Scientist: The target is an SRPBCC family protein from Actinomycetes, possibly just one domain of it. The site spans hydrophobic helices and loops alongside more polar strands.

Target sequence: MPLPIVGTLFYSGPPLHVLHDDYAKQGRIDDRAPVVAAAEVDVDAPPATVWRLLSDVAAWPSWNTDIKSVTLDPAVAVDAAFHWKNGASSIRSRFAVVAAERELTWTGVSTGIRAVHRNTLEPLPGGGVRLRSEESMAAPLIGVIFPSGVLQRSLRKWVEQLKRTAEAA

Starting binder, a 68-residue minibinder: MKKKKEEAKKELEEELKSLDEGYEKFKKNHRDDGGVDEDNEKLFDLMEIVYRFVRRKLVEELEKKEKQ

Predicted starting complex, target first:
Amino acid sequence: MPLPIVGTLFYSGPPLHVLHDDYAKQGRIDDRAPVVAAAEVDVDAPPATVWRLLSDVAAWPSWNTDIKSVTLDPAVAVDAAFHWKNGASSIRSRFAVVAAERELTWTGVSTGIRAVHRNTLEPLPGGGVRLRSEESMAAPLIGVIFPSGVLQRSLRKWVEQLKRTAEAA
Amino acid sequence: MKKKKEEAKKELEEELKSLDEGYEKFKKNHRDDGGVDEDNEKLFDLMEIVYRFVRRKLVEELEKKEKQ
Repeated sequence: MPLPIVGTLFYSGPPLHVLHDDYAKQGRIDDRAPVVAAAEVDVDAPPATVWRLLSDVAAWPSWNTDIKSVTLDPAVAVDAAFHWKNGASSIRSRFAVVAAERELTWTGVSTGIRAVHRNTLEPLPGGGVRLRSEESMAAPLIGVIFPSGVLQRSLRKWVEQLKRTAEAA
Repeated sequence: MKKKKEEAKKELEEELKSLDEGYEKFKKNHRDDGGVDEDNEKLFDLMEIVYRFVRRKLVEELEKKEKQ
């Protein structure tokens, strides 16, 4: 039997409020999730510039080619909700960490999938910033449809598009 | 040996049960998340196709063990 059926593949993750309060707000993704990835780039731009692009979620479609829309009401704040469309997915999210120029993290749900997306900024000597993005996605068998390698490439695109936009500003 | 064959069969039966229970929980989570829009319904349908495929492969493996 060649099917890669392991306990992680059937894993649905913790309830959303636990994922939000005990993982996302604590600086962690769900490392047990069937789909986990990270990407990181060094950005030759001030942290404030990168932070503005990251935290202005309503403007994400202007620089990210996959994001169709974002509805935010009223503002980016801890526990504030936003609804957005990324490719073929409609996602409802809540901010878990909003730490200016240091971290933007949210939890999200779509189609029974539970996700944490954590973005951190680390100042570099010489005035730049290291942008790291990491994400976990949990639902049974989600790794068949959306393997960790696919997520990793999506996060790479996310950080690279943000990098290019920040450096061109 | 017959004992090894029975243990392998029981392991497949447990995997099948775990798959079915996990998928039922996934369907419940989808309902409890409060919404279906057209885009998410397509993904939900794709998850069902994947579930049915994986389930069929497990059943096929179980049938092989019964035949042997």

How do they fit together?

Colleague: The structures and the shifts in binding are all computed, not measured. Two binder helices and their connecting loop cover the site. Nonpolar side chains meet the target's F10, L141 and I145, while polar ones around the loop meet its S90, R92 and R114. Each variant is compared with the reference, the best binder so far.

Scientist: What does changing the binder by N29R/D37S do?

Colleague: N29, in the first helix, rests against target R114, and D37, in the loop, hydrogen-bonds to target S90. Predicted affinity holds about level, so the starting design remains the reference. R29 forms hydrogen bonds to the target backbone at S12, G13 and P14, but brings its positive charge near R114. S37 has no lasting contact, and binder K57 leaves target L3. Gains and losses may cancel.

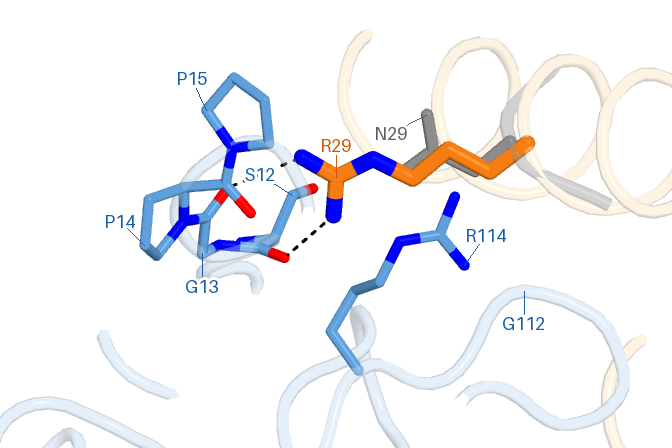
N29R is shown with the old side chain in gray, the new one in orange, and target residues including S12, G13, P14 and R114 in blue. Here and below, any dashes link polar atoms that lie close in one sampled model; a bond that most other predictions lack is treated as absent in the text.

Scientist: What about Y23D/L58F/E61H?

Colleague: L58 lies against target I5, while Y23 and E61 only graze target P140 and M1, respectively. Predicted affinity falls. The variant has no reliable modelled placement, so contacts cannot tell us which change is responsible.

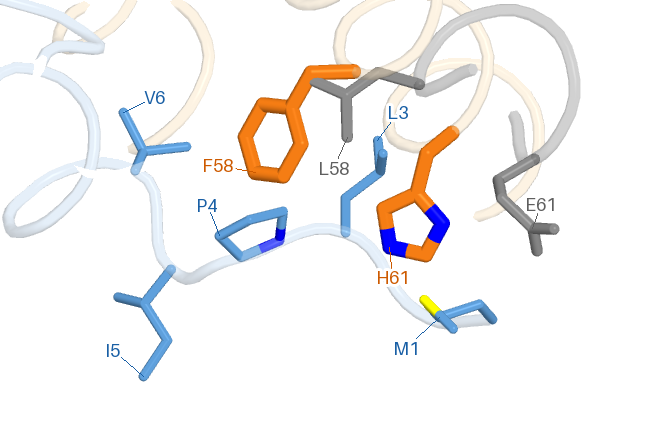
L58F and E61H are shown with target M1, L3 and I5.

Scientist: And L19W/K25E?

Colleague: L19 sits against the target's hydrophobic F10 and L141, and K25 against its S12. The pair lowers predicted affinity and leaves the binding geometry uncertain. Tryptophan may be too bulky for that patch, though the charge reversal could also matter.

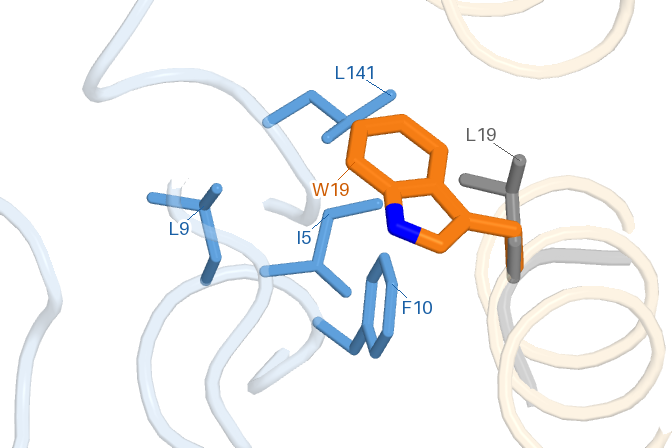
L19W is overlaid on the reference pose near target F10 and L141.

Scientist: How does F26E/L43V fare?

Colleague: F26 covers target T111, G112, A139 and P140, and L43, in the second helix, also meets T111. Here predicted affinity falls, with no dependable pose. Burying a carboxylate where the ring was could be costly, and valine may not reach as far as leucine.

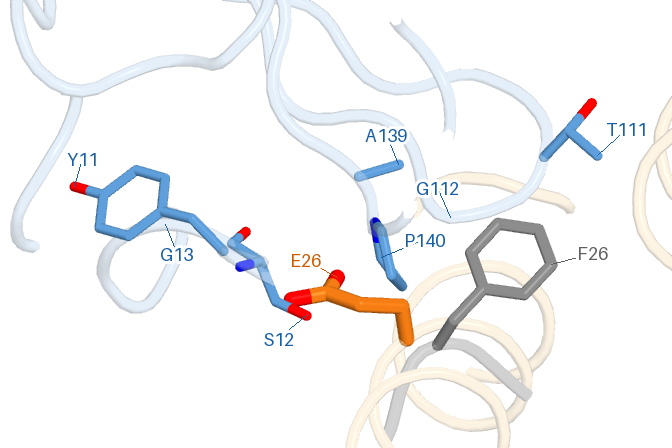
F26E is overlaid on the reference pose beside target T111, G112, A139 and P140.

Scientist: What happens with D33W/Y51F?

Colleague: D33 makes a salt bridge with target R114, a backbone hydrogen bond to its R92, and contact with its V109. Y51 just brushes target L141. Predicted affinity drops. The complex is uncertain, but removing an acid beside target arginines is a plausible cause.

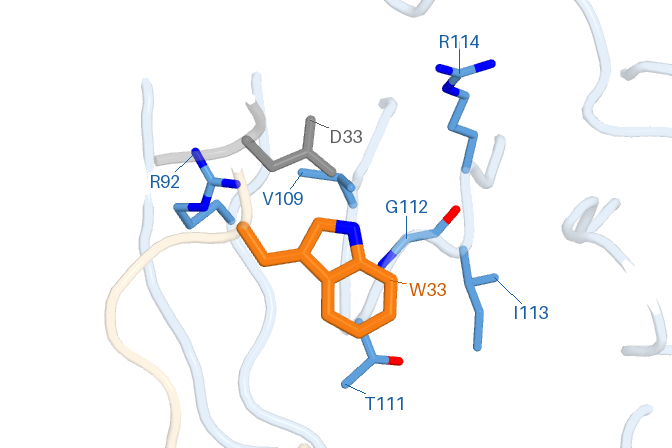
D33W appears with target R92, V109 and R114.

Scientist: And H30N/M47I?

Colleague: H30 leans on target T111, and M47 lies among target L141, I142 and I145. There is a fall in predicted affinity, and no clear placement emerges. Branched isoleucine might fit that patch less well than flexible methionine, but its effect cannot be separated from that of H30N.

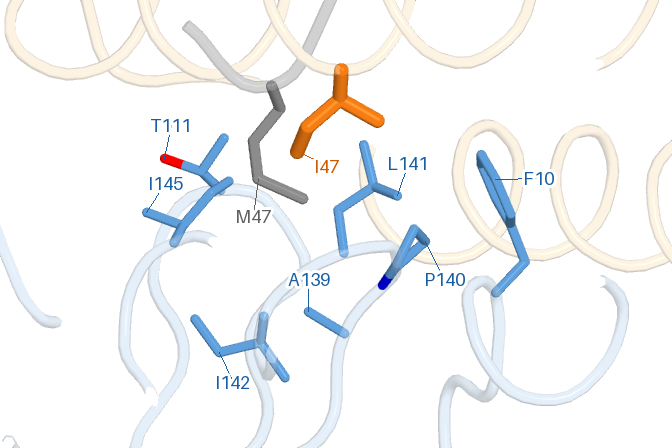
M47I appears with target L141, I142 and I145.

Scientist: What comes of L12V/D33S?

Colleague: L12 has no consistent target contact, whereas D33 pairs with target R114. Predicted affinity falls, and the pose is unresolved. Serine cannot form that salt bridge, which makes it the likelier cause.

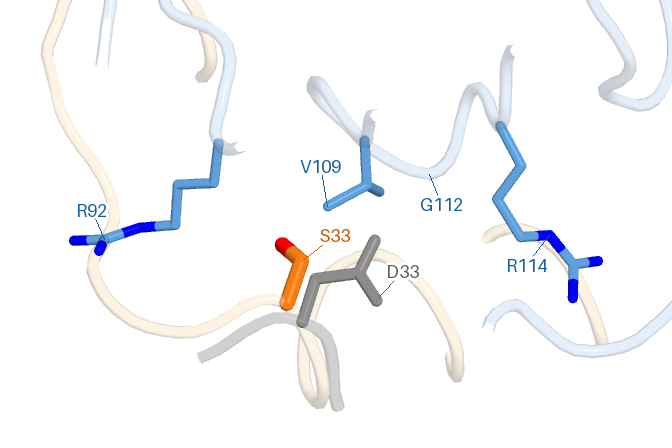
D33S is shown beside target R92, V109 and R114.

Scientist: How about Y23L/M47L?

Colleague: Y23 skims target P140, and M47 meets the target patch around I142. This variant also lowers predicted affinity, without a trustworthy pose. Leucine keeps position 47 hydrophobic, so shape may matter there, or the tyrosine may contribute more than its light contact suggests.

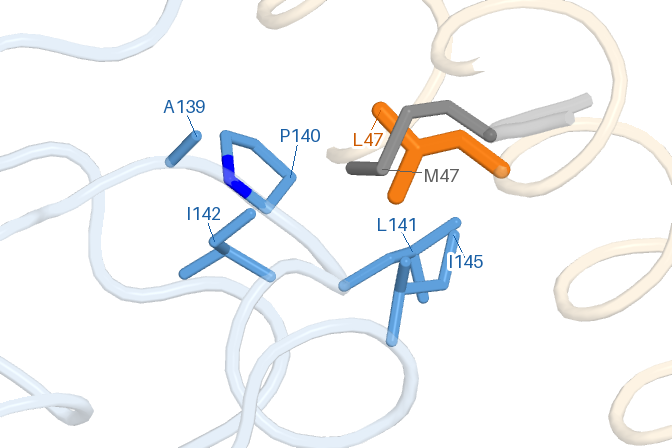
M47L is shown beside target P140, L141, I142 and I145.

Scientist: What does G22A/N29R give?

Colleague: G22 lightly touches target F10, S12 and P140, and N29 rests on target R114. Predicted affinity falls, with the placement in doubt. Since R29 is tolerated alongside D37S, suspicion leans toward alanine, whose methyl group may crowd the place where the helix approaches the target.

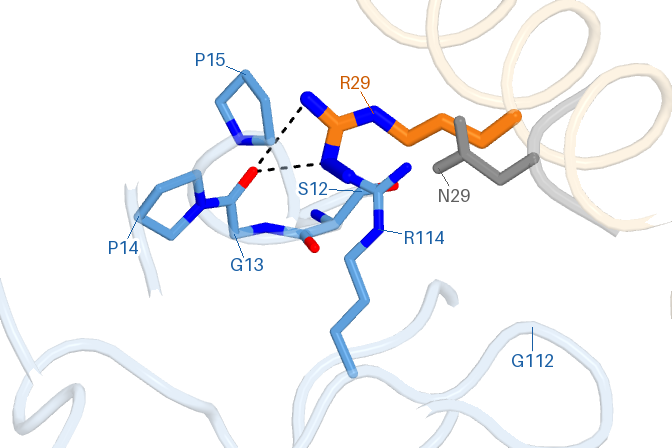
N29R appears with target S12, G13, P14 and R114.

Scientist: And D33S/D39V/N40Q?

Colleague: D33 bridges to target R114, D39 contacts target A88, and N40 hydrogen-bonds to the target's S110 and S90 backbone. Together the changes lower predicted affinity. No firm pose shows why, though they may disrupt the polar contacts along the target's strands.

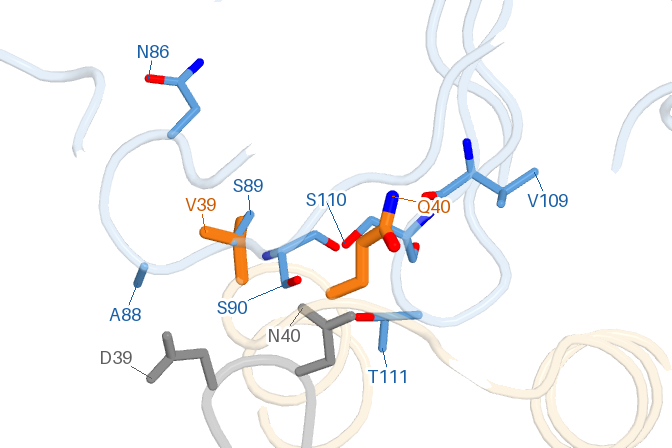
N40Q and D39V are overlaid on the reference pose near target A88, S90 and S110.

Scientist: What about D37T/L43E?

Colleague: D37 hydrogen-bonds to target S90, and L43 sits on target T111. Predicted affinity goes down, and the arrangement is uncertain. Glutamate may pay a penalty for shedding water in a spot that suits a nonpolar side chain, although D37T could contribute.

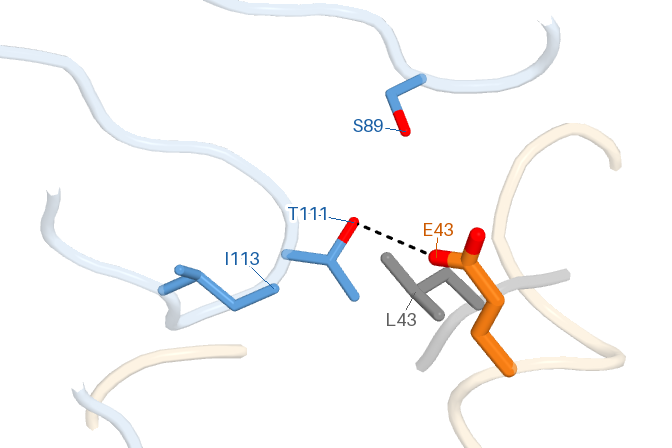
L43E is shown with target S89, T111 and I113.

Scientist: How does D33I/G34W/V54I do?

Colleague: D33 has its salt bridge to target R114, G34 grazes target R92, and V54 brushes target L3, I5 and L141. Predicted affinity falls, with no reliable pose. That fits the other replacements of D33, though each comes with additional changes.

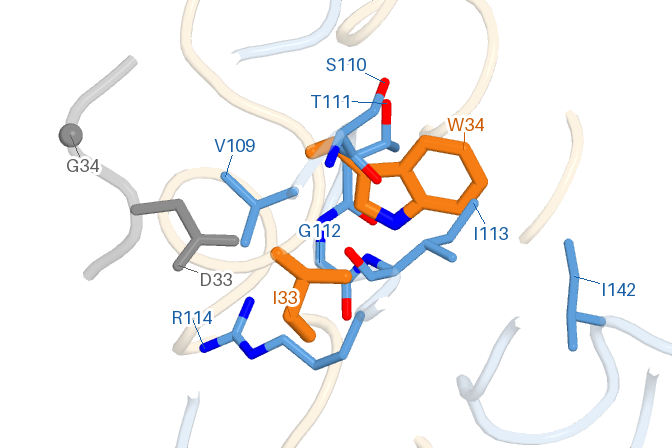
D33I and G34W are overlaid on the reference pose near target V109, T111 and R114.

Scientist: And F26H/N29R/G35L?

Colleague: F26 covers target T111, G112, A139 and P140, N29 meets target R114, and the loop's G35 only just reaches target R92. Predicted affinity rises sharply, and this variant becomes the reference. L35 now lies against target I91 and V109, R29 hydrogen-bonds to the target backbone at S12, G13 and P14, and H26 keeps contact with target P140. New hydrophobic burial may combine with the backbone bonds, but no single change can take the credit.

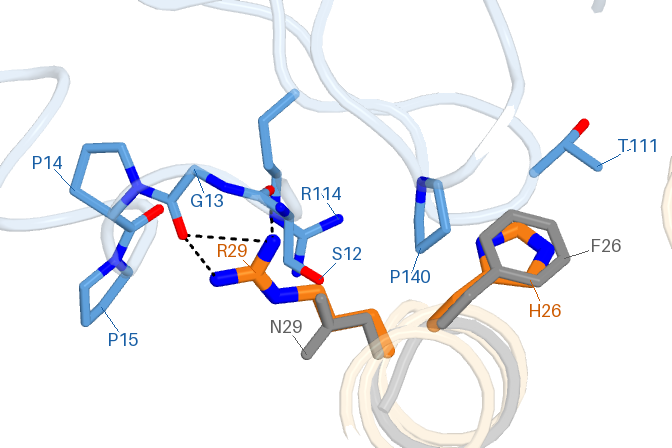
N29R and F26H are shown with target S12, G13, P14, R114 and P140.

Scientist: From that reference, what does E15K/L19K/L35F do?

Colleague: E15 grazes target F10, L19 sits against target F10 and L141, and L35 meets target I91 and V109. Predicted affinity falls. K15 has no lasting contact, and K19 touches target V6 and F10 but loses L141. F35 spreads further over the strands, and contacts appear elsewhere, including a hydrogen bond from binder N40 to target T111. Placing a charge in the hydrophobic patch may outweigh those additions.

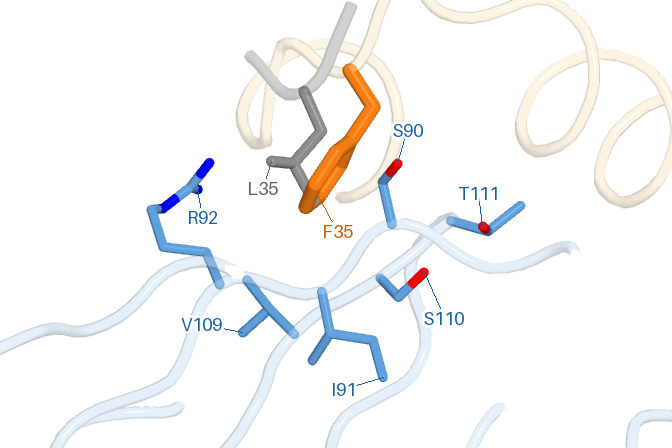
L35F appears with target S90, I91, R92, V109 and S110.

Scientist: What about K25L/R29W/N40Q?

Colleague: K25 now only brushes target S12, R29 bonds to the target backbone from S12 to P14, and N40 bonds to the backbone of target S90. The fall in predicted affinity is large, and no dependable pose emerges. Tryptophan cannot reproduce arginine's array of hydrogen-bond donors, and the longer glutamine may misplace its amide, so both backbone attachments could suffer.

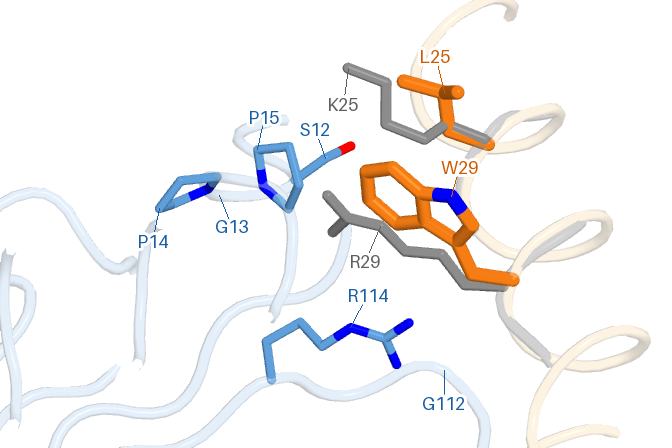
R29W and K25L are overlaid on the reference pose near target S12, G13, P14 and R114.

Scientist: And E15Y/D39E?

Colleague: E15 skims target F10, while D39 forms a salt bridge with target K85 and touches its A88. Predicted affinity is essentially unchanged, so neither change is kept. Y15 lies against target L3, V6 and F10, but E39 retains only the A88 contact. Binder L35 also loses target V109, and binder L58 loses target L3. These losses may offset the aromatic packing.

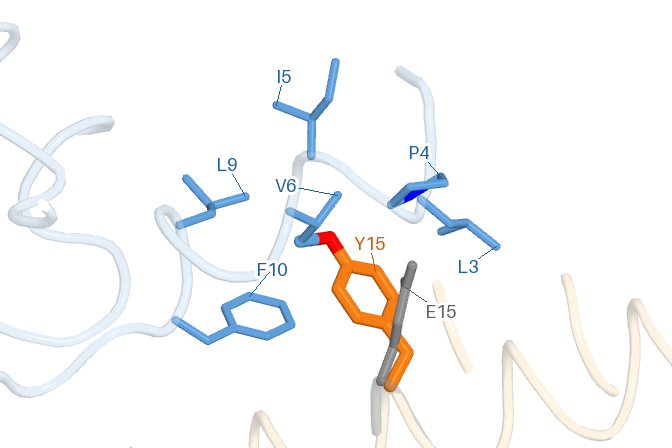
E15Y is shown with target L3, V6 and F10.

Scientist: How does S18I/L43M fare?

Colleague: S18 makes only light contact with target F10, and L43 rests on target T111. Predicted affinity rises, and both changes carry forward into the new reference. I18 meets target V6 and F10, while M43 keeps target T111 and reaches I145, although binder L58 loses target L3. Either change, or both, may help by covering more hydrophobic surface.

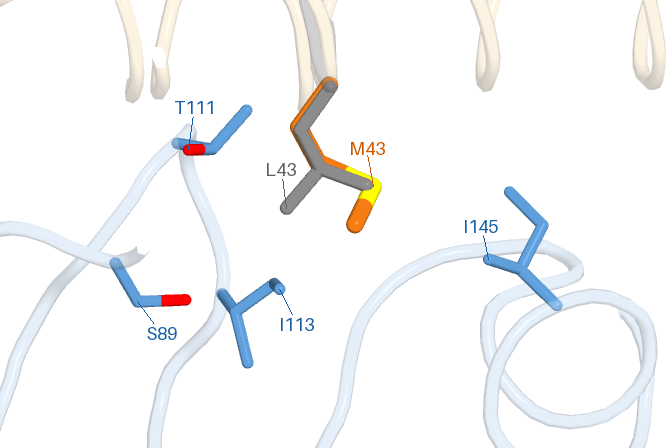
L43M appears with target T111, I113 and I145.

Scientist: What happens with R29N/D39W?

Colleague: R29 holds the target backbone from S12 to P14, and D39 pairs with target K85 and touches its A88. Predicted affinity falls. N29 hydrogen-bonds to target R114 instead, W39 lies against target A88 and S89 without the salt bridge, and binder N40 loses its packing against target S90. The new contacts probably do not repay the polar ones given up.

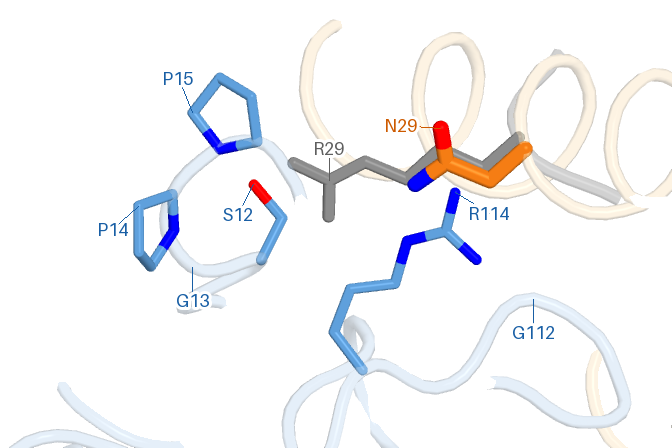
R29N is shown beside target S12, G13, P14 and R114.

Scientist: And L19E/Y23H/R29N?

Colleague: L19 sits against target F10 and L141, Y23 grazes target P140, and R29 has its backbone bonds. Predicted affinity falls steeply. E19 keeps target F10 but loses L141, H23 still only skims P140, and N29 trades the backbone bonds for one to target R114. Binder K25 gains target S12, while binder L58 loses target F10. A charge in the hydrophobic patch may compound the loss of arginine.

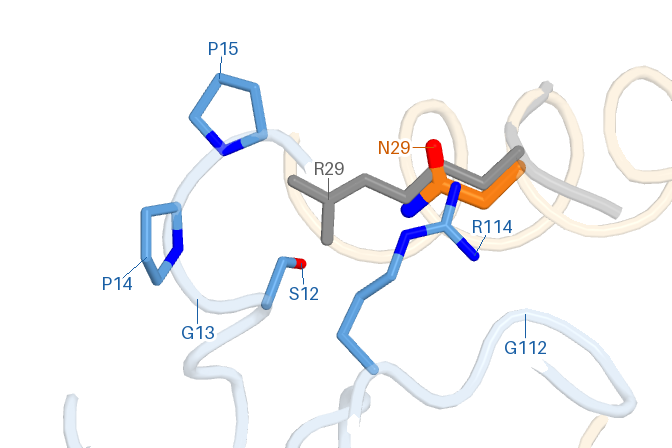
R29N appears with target S12, G13, P14, G112 and R114.

Scientist: Which design is best overall?

Colleague: The one carrying S18I/F26H/N29R/G35L/L43M. Its predicted affinity is far above that of the start, and its interface is modelled with confidence.

Its sequence: MKKKKEEAKKELEEELKILDEGYEKHKKRHRDDGLVDEDNEKMFDLMEIVYRFVRRKLVEELEKKEKQ

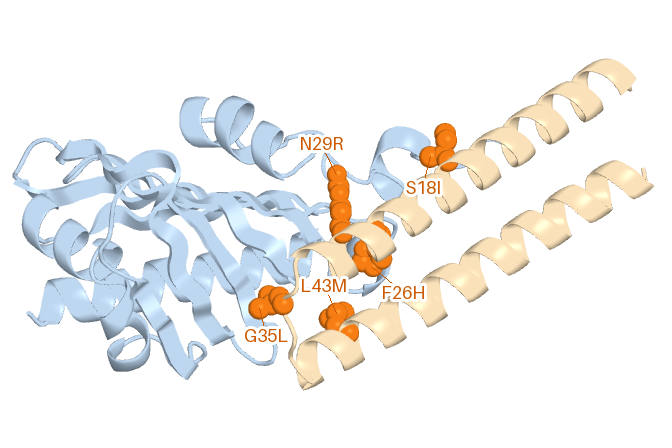
The whole final complex is shown with the target in pale blue, the binder in pale orange, and side chains that differ from the start as orange spheres.

Scientist: So what does this target want from a binder?

Colleague: The predictions favor broad hydrophobic coverage with well-placed polar contacts, though the changes come in groups, so individual roles are inferred. Nonpolar side chains at binder positions 18, 19, 54 and 58 cover the target's V6, F10 and L141 region. Binder M43, L46, M47 and V50 gather around target I145, a leucine at 35 reaches target I91, and a histidine ring at 26 suits target G112 and P140.

Among polar groups, they favor arginine at binder position 29, long enough to reach the target's S12 to P14 backbone despite the nearby R114. They also favor aspartate at 33 for target R92 and R114, aspartates at 37 and 39 near target K85, and asparagine at 40 for target S90 and S110.

They argue against charges at binder positions 19, 26 and 43, against replacing D33, N40 or M47, and possibly against enlarging G22. Extra packing alone is not enough: predicted affinity is highest when new hydrophobic contacts leave the salt bridges and backbone hydrogen bonds in place.